The target is a DUF4440 domain-containing protein from Chitinibacteraceae; DUF marks a domain of unknown function. The binder is a nanobody, a single antibody domain whose CDR loops do most of the contacting.

Target sequence: MQTANLLDQLRTAEVRLHGTQIRQDHEQLCQLLHANFVEIGRTGLQFDRANIIEALKVETPYRVWSQDYELQVFSPELVLLRYKSAKLLDDDQLANCAVRSSIWKLEAENWQMIFHQGTAIEAFKKTQNYS

Starting nanobody sequence: QVQLQESGGGLVQAGGSLRLSCAASGNIFSSDVMGWYRQAPGKEREFVAGIFGGGRTNYADSVKGRFTISRDNAKNTVYLQMNSLKPEDTAVYYCAVISVSESLGGPGDDYWGQGTQVTVSS

Backbone model:
């Protein structure tokens, strides 16, 4: 397995989940999120897949900045993705900065996120443009 | 901006009940998650219960079956009914409003109240 190719694939999938178009698409969410998906947010609020699908139907649009993606491979079917995220403000400043961890599982040729966790951090400097 | 005010805390005997209320003012969307968190002395703040705009609820394992969260969207108010209280439930309880955008790597905003003390005596 080529780690660099898998990193790019999963970063792309993660970034798709940051976008309003995907976040309001039930079918796409079910394709990207495992049935047993659980998330713990920056505040400690816990989400499951059903919670997220319902909540995102009426989400107010926002812009996400993300960078510093790192992949750790446990097996050909199970990996951990880590990165930094923030709200991108109109003046190009970052707010609500966090480090994120997601666990992706390969199910029948499709990678699905089974776990996500965010932890609040101090502001970081932008290094690359990922949107 | 959002301002949150908790009420209903106090001193209660173990096995007793309390009902917390939290009124929110400002621009609250019905899609926002309203929740309760608590912090005991010397411990980090922990999640207690949350209620989504559609009515779905989540609870910390330590309170399942004993606590019930509900919300009145017309009054922008969230409630926490706490039954079968234990000394371990003693904490300052905080109301929160959390943007649904927090999920799936989103950087949503969150707002917090000042907290209300709940003390459960043995």

Residue numbers run sequentially along each chain shown, not by an antibody numbering scheme.

The target site mixes two characters. Leu17, Leu33, Phe37, Leu45, Phe47 and Ile52 offer greasy surface, while Glu39, Arg42, Glu59, Lys87 and Arg100 add charge. The nanobody's long CDR3, roughly Ile98 to Asp110, covers much of this, with help from CDR1, CDR2 and a few framework residues.

All the structures here are modelled, and whether each swap helps or hurts binding is likewise a computed prediction that no experiment has confirmed.

Each mutant below is made from the working design, the best so far by prediction. Try guessing each result from the old contacts before reading on.

## Mutant 1: V100M

Val100 sits in the nanobody's CDR3, where it packs against the target's Ala55, Leu56 and Glu59. The swap to methionine keeps the side chain nonpolar but makes it longer and more flexible.

The mutant is predicted to bind better, and V100M enters the working design. Met100 now contacts Phe47, Asn51, Ile52 and Ala55. The likely reason is that the longer chain reaches more of the greasy surface.

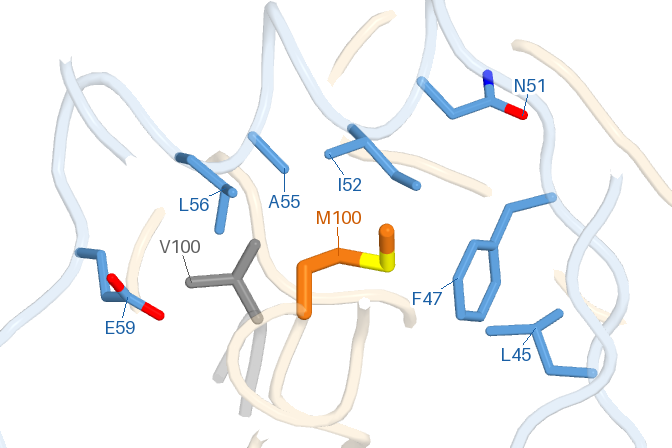
V100M, with the old side chain gray, the new one orange and the target's residues blue, among them Phe47, Ile52 and Ala55. The close-ups each come from a single predicted structure, whose polar contacts are dashed; only those that persist from model to model count as bonds in the text.

## Mutant 2: L104D

Leu104, also in CDR3, is surrounded by the target's Leu17, Leu33, Phe37 and Ile52, and its backbone hydrogen-bonds to Glu39. The swap puts a negatively charged aspartate there.

The calculation strongly disfavors it, so the working design stays as it was. The model cannot place Asp104 with confidence. A charged side chain probably pays too much to sit among nonpolar neighbors.

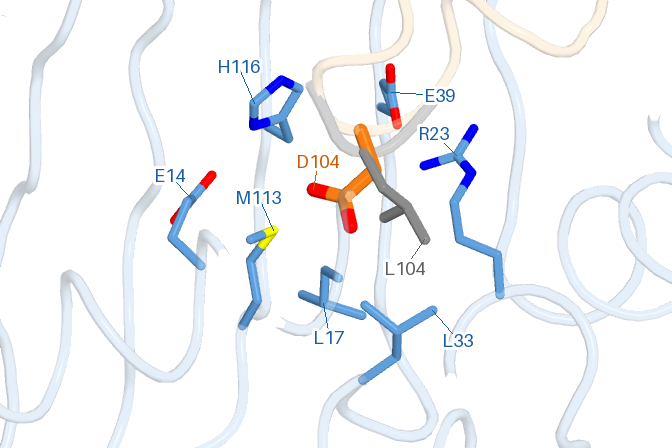
L104D beside the target's Leu17, Leu33 and Glu39.

## Mutant 3: I98L and E102Q

Two CDR3 swaps come together. Ile98 packs on the target's Thr43 and Leu45. Glu102 lies along Gly41 and Arg42, pairing with Arg42 by charge and through a hydrogen bond to its backbone. I98L only reshapes a greasy side chain; E102Q removes a charge.

The pair ranks about level with the working design, which is kept. Leu98 touches its old partners only lightly, and Gln102 keeps the hydrogen bond to Arg42's backbone but not the salt bridge. Small gains in CDR1 accompany losses at Gly108 and Asp109, so the changes may roughly cancel.

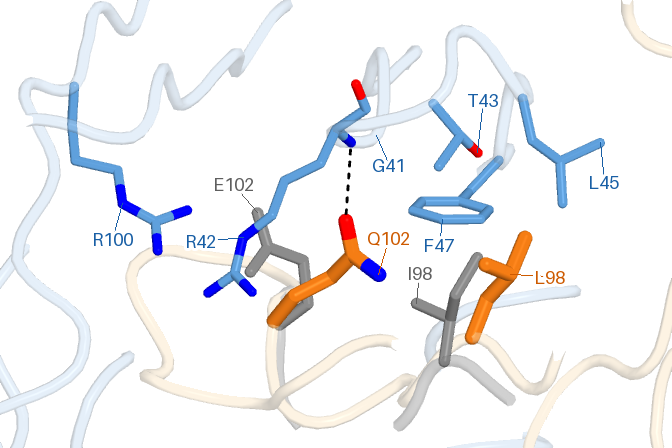
I98L and E102Q near the target's Arg42, Thr43, Leu45 and Arg100.

## Mutant 4: S101K and D109N

Ser101 hydrogen-bonds to the target's Glu59 through its side chain and to Arg23 through its backbone. Asp109 forms a salt bridge with Lys87 and a hydrogen bond with Asn96. One swap adds a positive charge; the other removes a negative one.

This mutant is expected to reduce affinity and is set aside. Lys101 gains contacts with Thr60 and Tyr62, while Asn109 holds Asn96 but loses the salt bridge. That lost charge pair may be the cost, though the two swaps are not separated here.

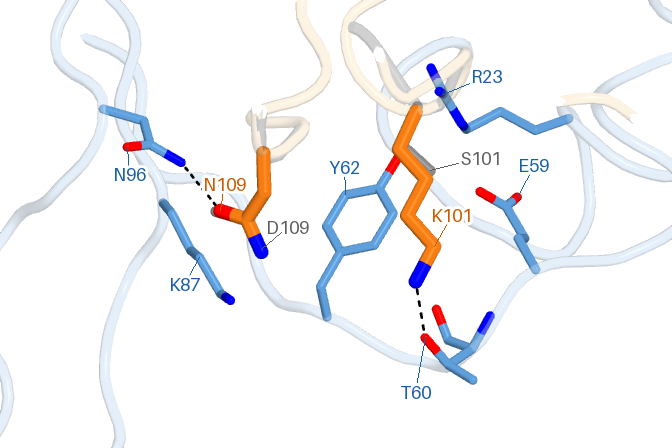
S101K and D109N, with the target's Glu59, Thr60, Lys87 and Asn96.

## Mutant 5: D109S

Here Asp109 changes alone, again from its salt bridge with Lys87 and hydrogen bond with Asn96. Serine is small, polar and uncharged.

By the model, the mutant is less likely to bind, and the working design is unchanged. Ser109 makes no steady contact with the target, and neighboring Pro107 loses Val64. Together with the previous mutant, this suggests that the negative charge facing Lys87 matters.

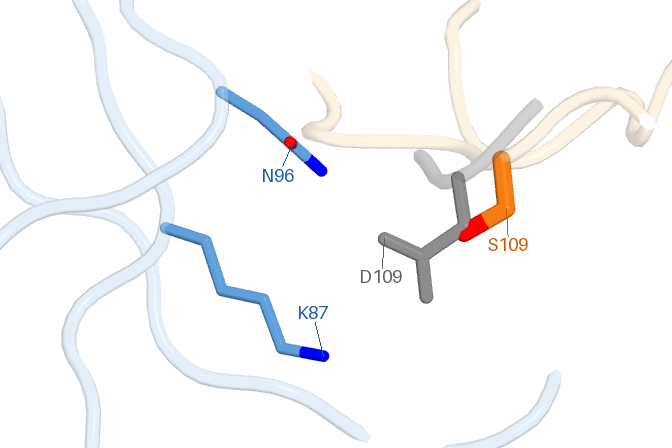
D109S beside the target's Lys87 and Asn96.

## Mutant 6: F29S and R56K

Phe29, in CDR1, only grazes the target's Thr60. Arg56, in CDR2, forms a salt bridge with Asp48. F29S trades a large aromatic for a small polar residue; R56K keeps the positive charge on a different side chain.

The pair ranks better, and both swaps join the working design. Yet the contacts do not explain it: Ser29 and Lys56 touch the target only lightly, the Asp48 salt bridge is gone, and Phe52 loses Leu45. Nor can the gain be assigned to either swap.

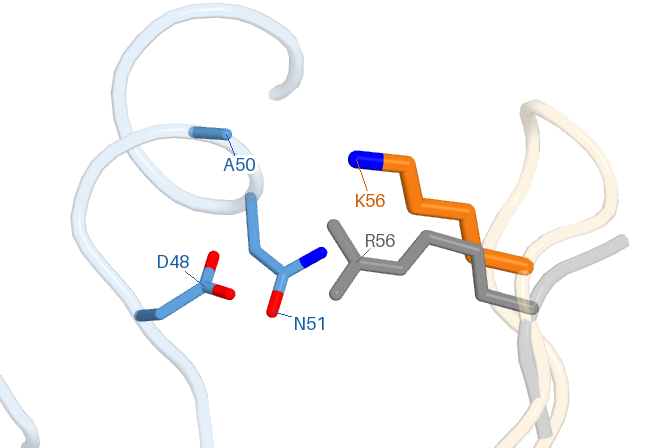
R56K near the target's Asp48, Ala50 and Asn51.

## Mutant 7: S101G and G108V

Ser101 packs on the target's Glu59 and Tyr62 and hydrogen-bonds to Glu59. Gly108 has no side chain, but its backbone hydrogen-bonds to Arg42 and Asn96. One swap strips a side chain away; the other adds a branched, greasy one.

The mutant is predicted to bind far worse, and neither swap is kept. Gly101 retains only backbone bonds, while Val108 packs on Tyr62 but loses Asn96. Contacts also vanish at Tyr37, Asn58 and Ser103. Added bulk at 108 may disturb the loop, but the pair leaves the blame shared.

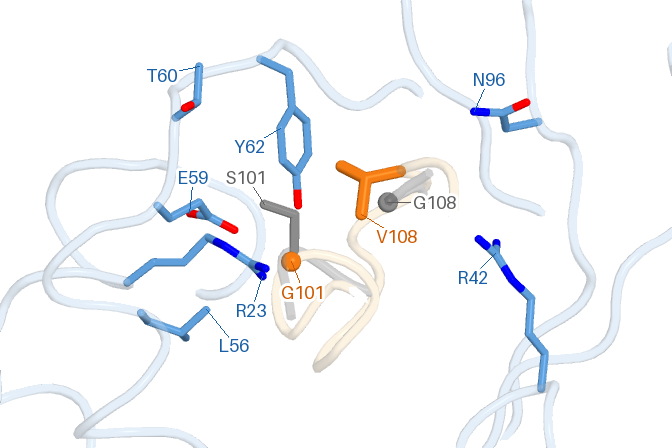
S101G and G108V, with the target's Glu59, Tyr62 and Asn96.

## Mutant 8: G106S and G108D

Both glycines meet the target through their backbones: Gly106 with Arg100, Gly108 with Arg42 and Asn96. The swaps add a small polar side chain and a charged one.

The calculation disfavors this mutant heavily, and the working design stands. Neither new residue can be placed confidently. Perhaps there is little room for side chains here, though the result does not say which swap costs more.

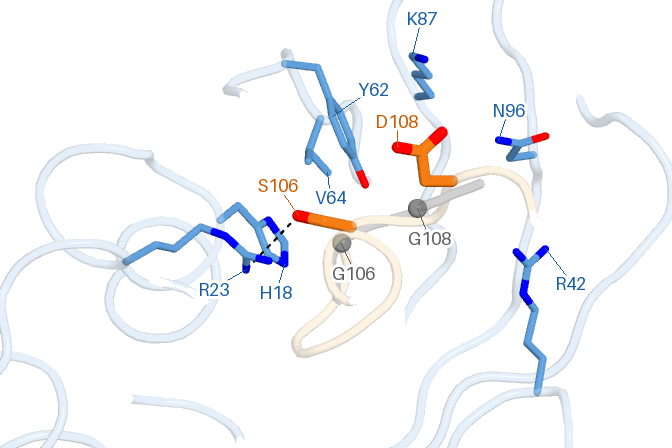
G106S and G108D near the target's Arg42, Tyr62 and Asn96.

## Mutant 9: S103A

Ser103 lies in the middle of CDR3, packed on the target's Phe47 and Ile52, with a backbone hydrogen bond to Arg23. Alanine is similar in size but lacks the hydroxyl.

The swap is expected to enhance affinity and is carried forward. Every listed contact survives unchanged. Since the hydroxyl has no target partner in the model, losing its polarity beside greasy neighbors plausibly helps.

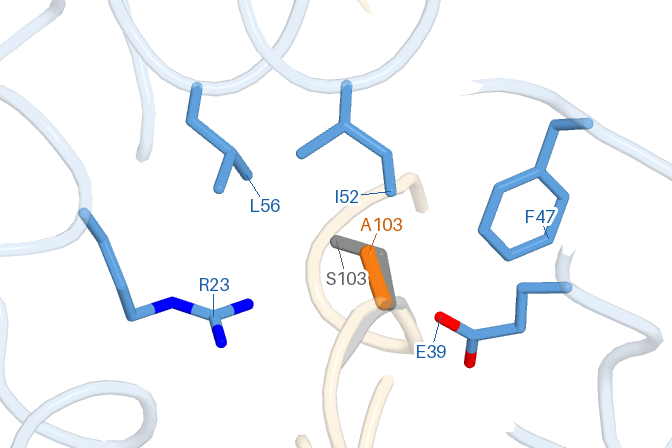
S103A beside the target's Arg23, Phe47 and Ile52.

## Mutant 10: L104V and P107H

Leu104 still fills its greasy pocket. Pro107 packs on the target's Tyr62, Val64, Ala86, Lys87 and Asn96, with a backbone hydrogen bond to Asn96. L104V shortens a nonpolar side chain; P107H brings in a polar ring.

Together they rank worse, so the working design does not change. His107 gains hydrogen bonds, including one to Ser85, but Val104 loses Leu17 and Ile52, and contacts weaken at Glu102, Asp109 and Asp110. The smaller valine may underfill the pocket. New hydrogen bonds alone do not guarantee a better prediction.

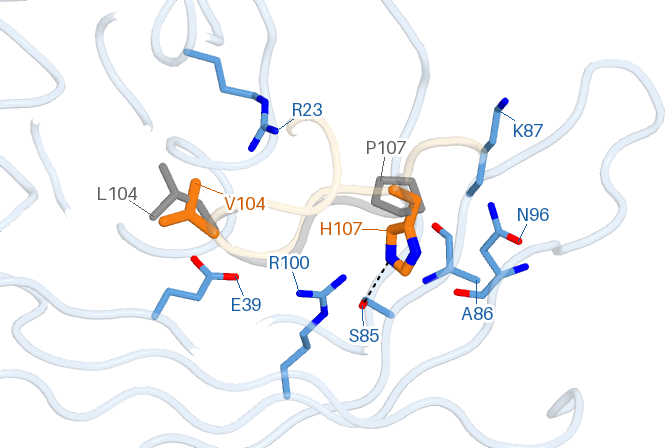
L104V and P107H, with the target's Glu39, Ser85, Ala86 and Asn96.

## Mutant 11: G106F

Gly106 is tested alone, starting from its backbone hydrogen bond to the target's Arg100. Phenylalanine is about as large a change as this position can receive.

The model rates the mutant far less likely to bind, and the glycine stays. Phe106 packs on Arg23, Tyr62 and Val64, but the Arg100 bond disappears and Pro107 loses Tyr62. The ring's bulk probably displaces the backbone.

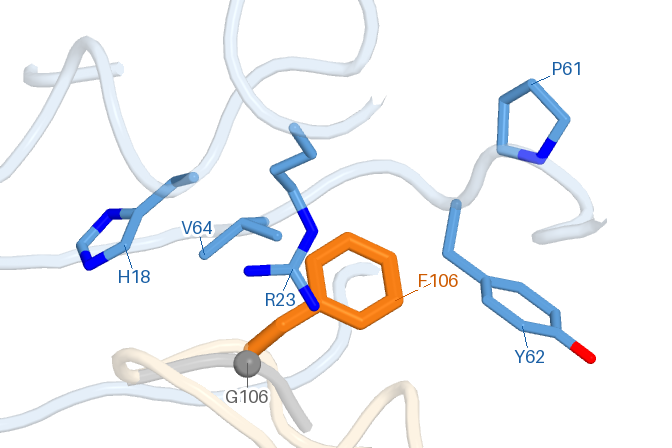
G106F near the target's Arg23, Tyr62 and Val64.

## Mutant 12: A103Q and D110E

Ala103 packs on the target's Phe47 and Ile52. Asp110 forms a salt bridge with Arg42 and touches Thr43. A103Q adds length and polarity; D110E keeps the charge on a longer side chain.

Affinity is expected to fall sharply, and both swaps are dropped. Gln103 keeps the old contacts and adds Glu39, while Glu110 keeps its salt bridge but loses Thr43. Met100, Ser101 and Leu104 each lose a contact, so the larger Gln103 may be crowding the loop, although D110E could contribute.

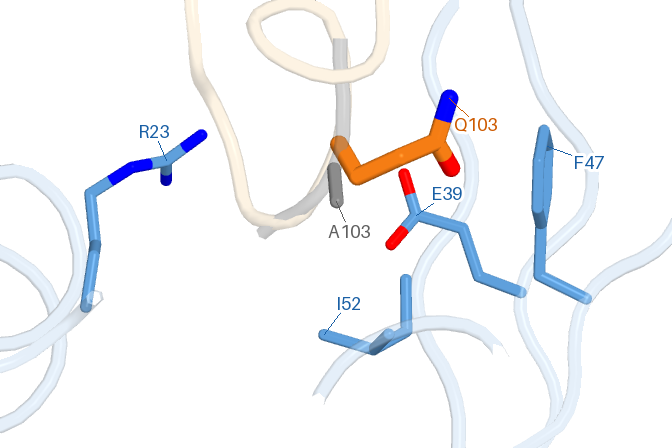
A103Q beside the target's Glu39, Phe47 and Ile52.

## Mutant 13: A103G and P107A

Now Ala103 shrinks instead, and Pro107, with its broad packing from Tyr62 to Asn96, becomes alanine. Both swaps remove nonpolar surface.

This mutant ranks far worse, leaving the working design intact. Gly103 keeps only its backbone bond to Arg23, and Ala107 loses Tyr62 and Val64 as packing partners. Lost greasy contact is the likely cause, shared between the two positions.

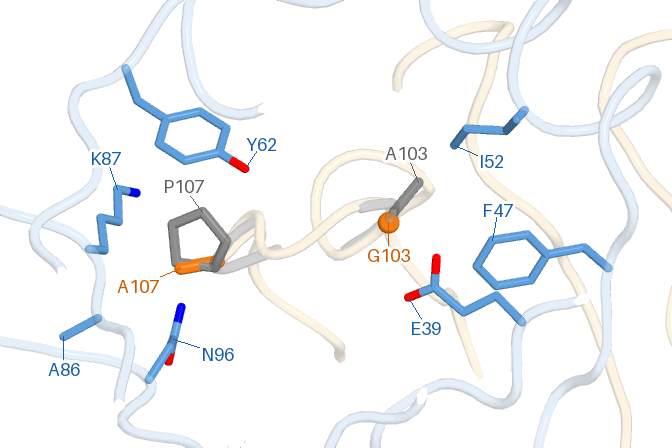
A103G and P107A, with the target's Phe47, Ile52, Tyr62 and Lys87.

## Mutant 14: F52I and E102Q

Phe52, in CDR2, packs on the target's Phe47 and Asn51. Glu102 forms salt bridges with Arg42 and Arg100, though it also sits near the like-charged Glu39. F52I removes an aromatic ring; E102Q removes a charge.

The pair is predicted to bind much worse and is rejected. Ile52 makes no steady contact, and Gln102 keeps hydrogen bonds but no salt bridge. Because E102Q appeared earlier in a mutant that ranked level, the lost ring is a reasonable suspect, but not a proven one.

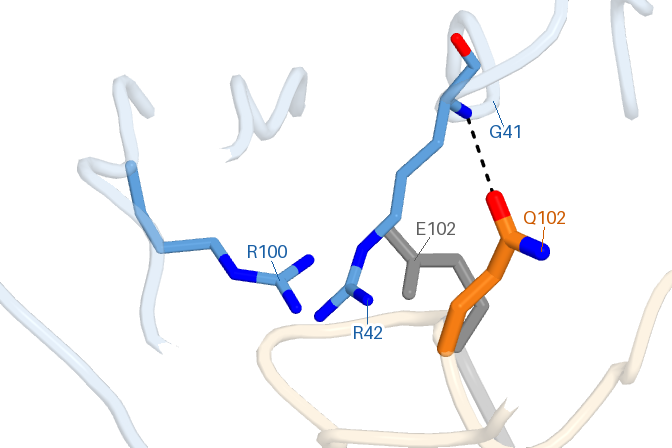
E102Q near the target's Gly41, Arg42 and Arg100.

## Mutant 15: F52Y

Phe52 is tested alone, from the same packing on Phe47 and Asn51. Tyrosine keeps the ring and adds a hydroxyl.

The calculation disfavors the swap, and phenylalanine remains. Tyr52 gains a hydrogen bond to the backbone of Gln46 but loses Phe47. The added polarity may suit this greasy contact poorly.

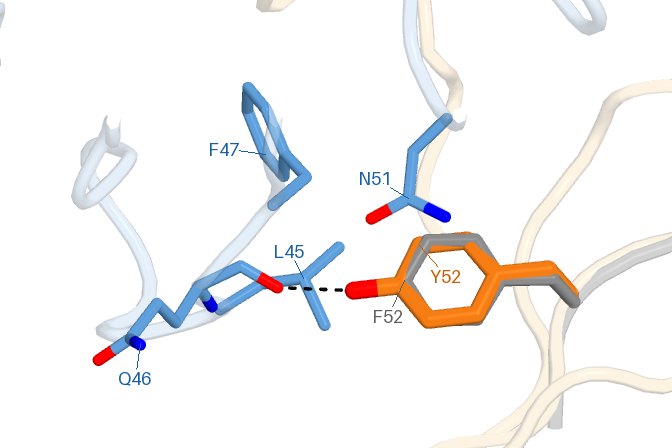
F52Y beside the target's Gln46, Phe47 and Asn51.

## Mutant 16: L104I

Leu104 packs on the target's Leu17, Leu33, Phe37 and Ile52. Isoleucine has the same size and greasiness, with its branch placed differently.

No real change is predicted, and leucine is kept. All the old contacts remain, including the backbone hydrogen bond to Glu39, which fits two side chains so alike.

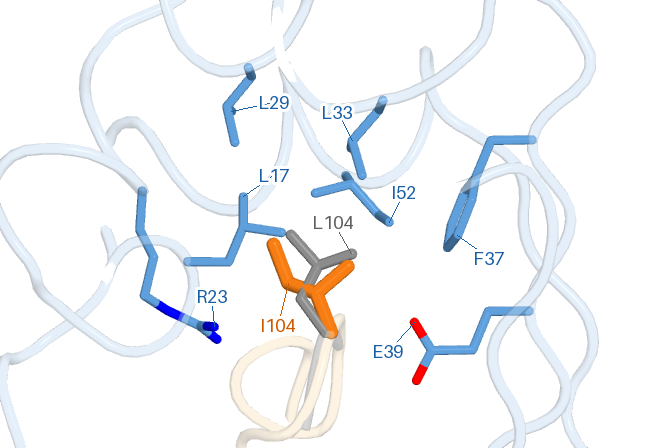
L104I among the target's Leu17, Leu33, Phe37 and Ile52.

## The final design

The best design by prediction carries V100M, F29S, R56K and S103A, and the model ranks it far better than the start.

Final nanobody sequence: QVQLQESGGGLVQAGGSLRLSCAASGNISSSDVMGWYRQAPGKEREFVAGIFGGGKTNYADSVKGRFTISRDNAKNTVYLQMNSLKPEDTAVYYCAVISMSEALGGPGDDYWGQGTQVTVSS

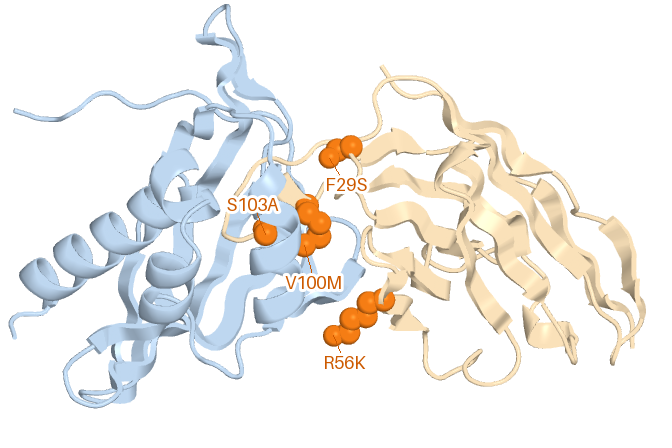
The whole final complex, target pale blue and nanobody pale orange, with the side chains that differ from the start as orange spheres.

## What this target wants from a binder

The predictions favor a greasy CDR3 core. Position 104 wants a leucine-sized nonpolar side chain: isoleucine serves equally, while aspartate is strongly disfavored. Position 100 gains from methionine's reach toward Phe47 and Ile52. Position 103 favors small, nonpolar alanine over serine; glycine and glutamine appear only in poor pairs, so their own costs are uncertain. In CDR2, position 52 favors phenylalanine over tyrosine.

Around that core, charge should match the target. Aspartate at 109, facing Lys87, looks worth keeping. Glu102 faces Arg42 and Arg100, but its importance is unsettled. Glycine at 106 appears to matter, since phenylalanine there is strongly disfavored; glycine at 108 and proline at 107 look worth keeping too, though they were changed only in pairs.

What to avoid, then, is charge in the greasy pocket, bulk at Gly106, and trading good packing for an extra hydrogen bond. The gain from F29S with R56K remains a useful reminder that visible contacts do not explain every prediction.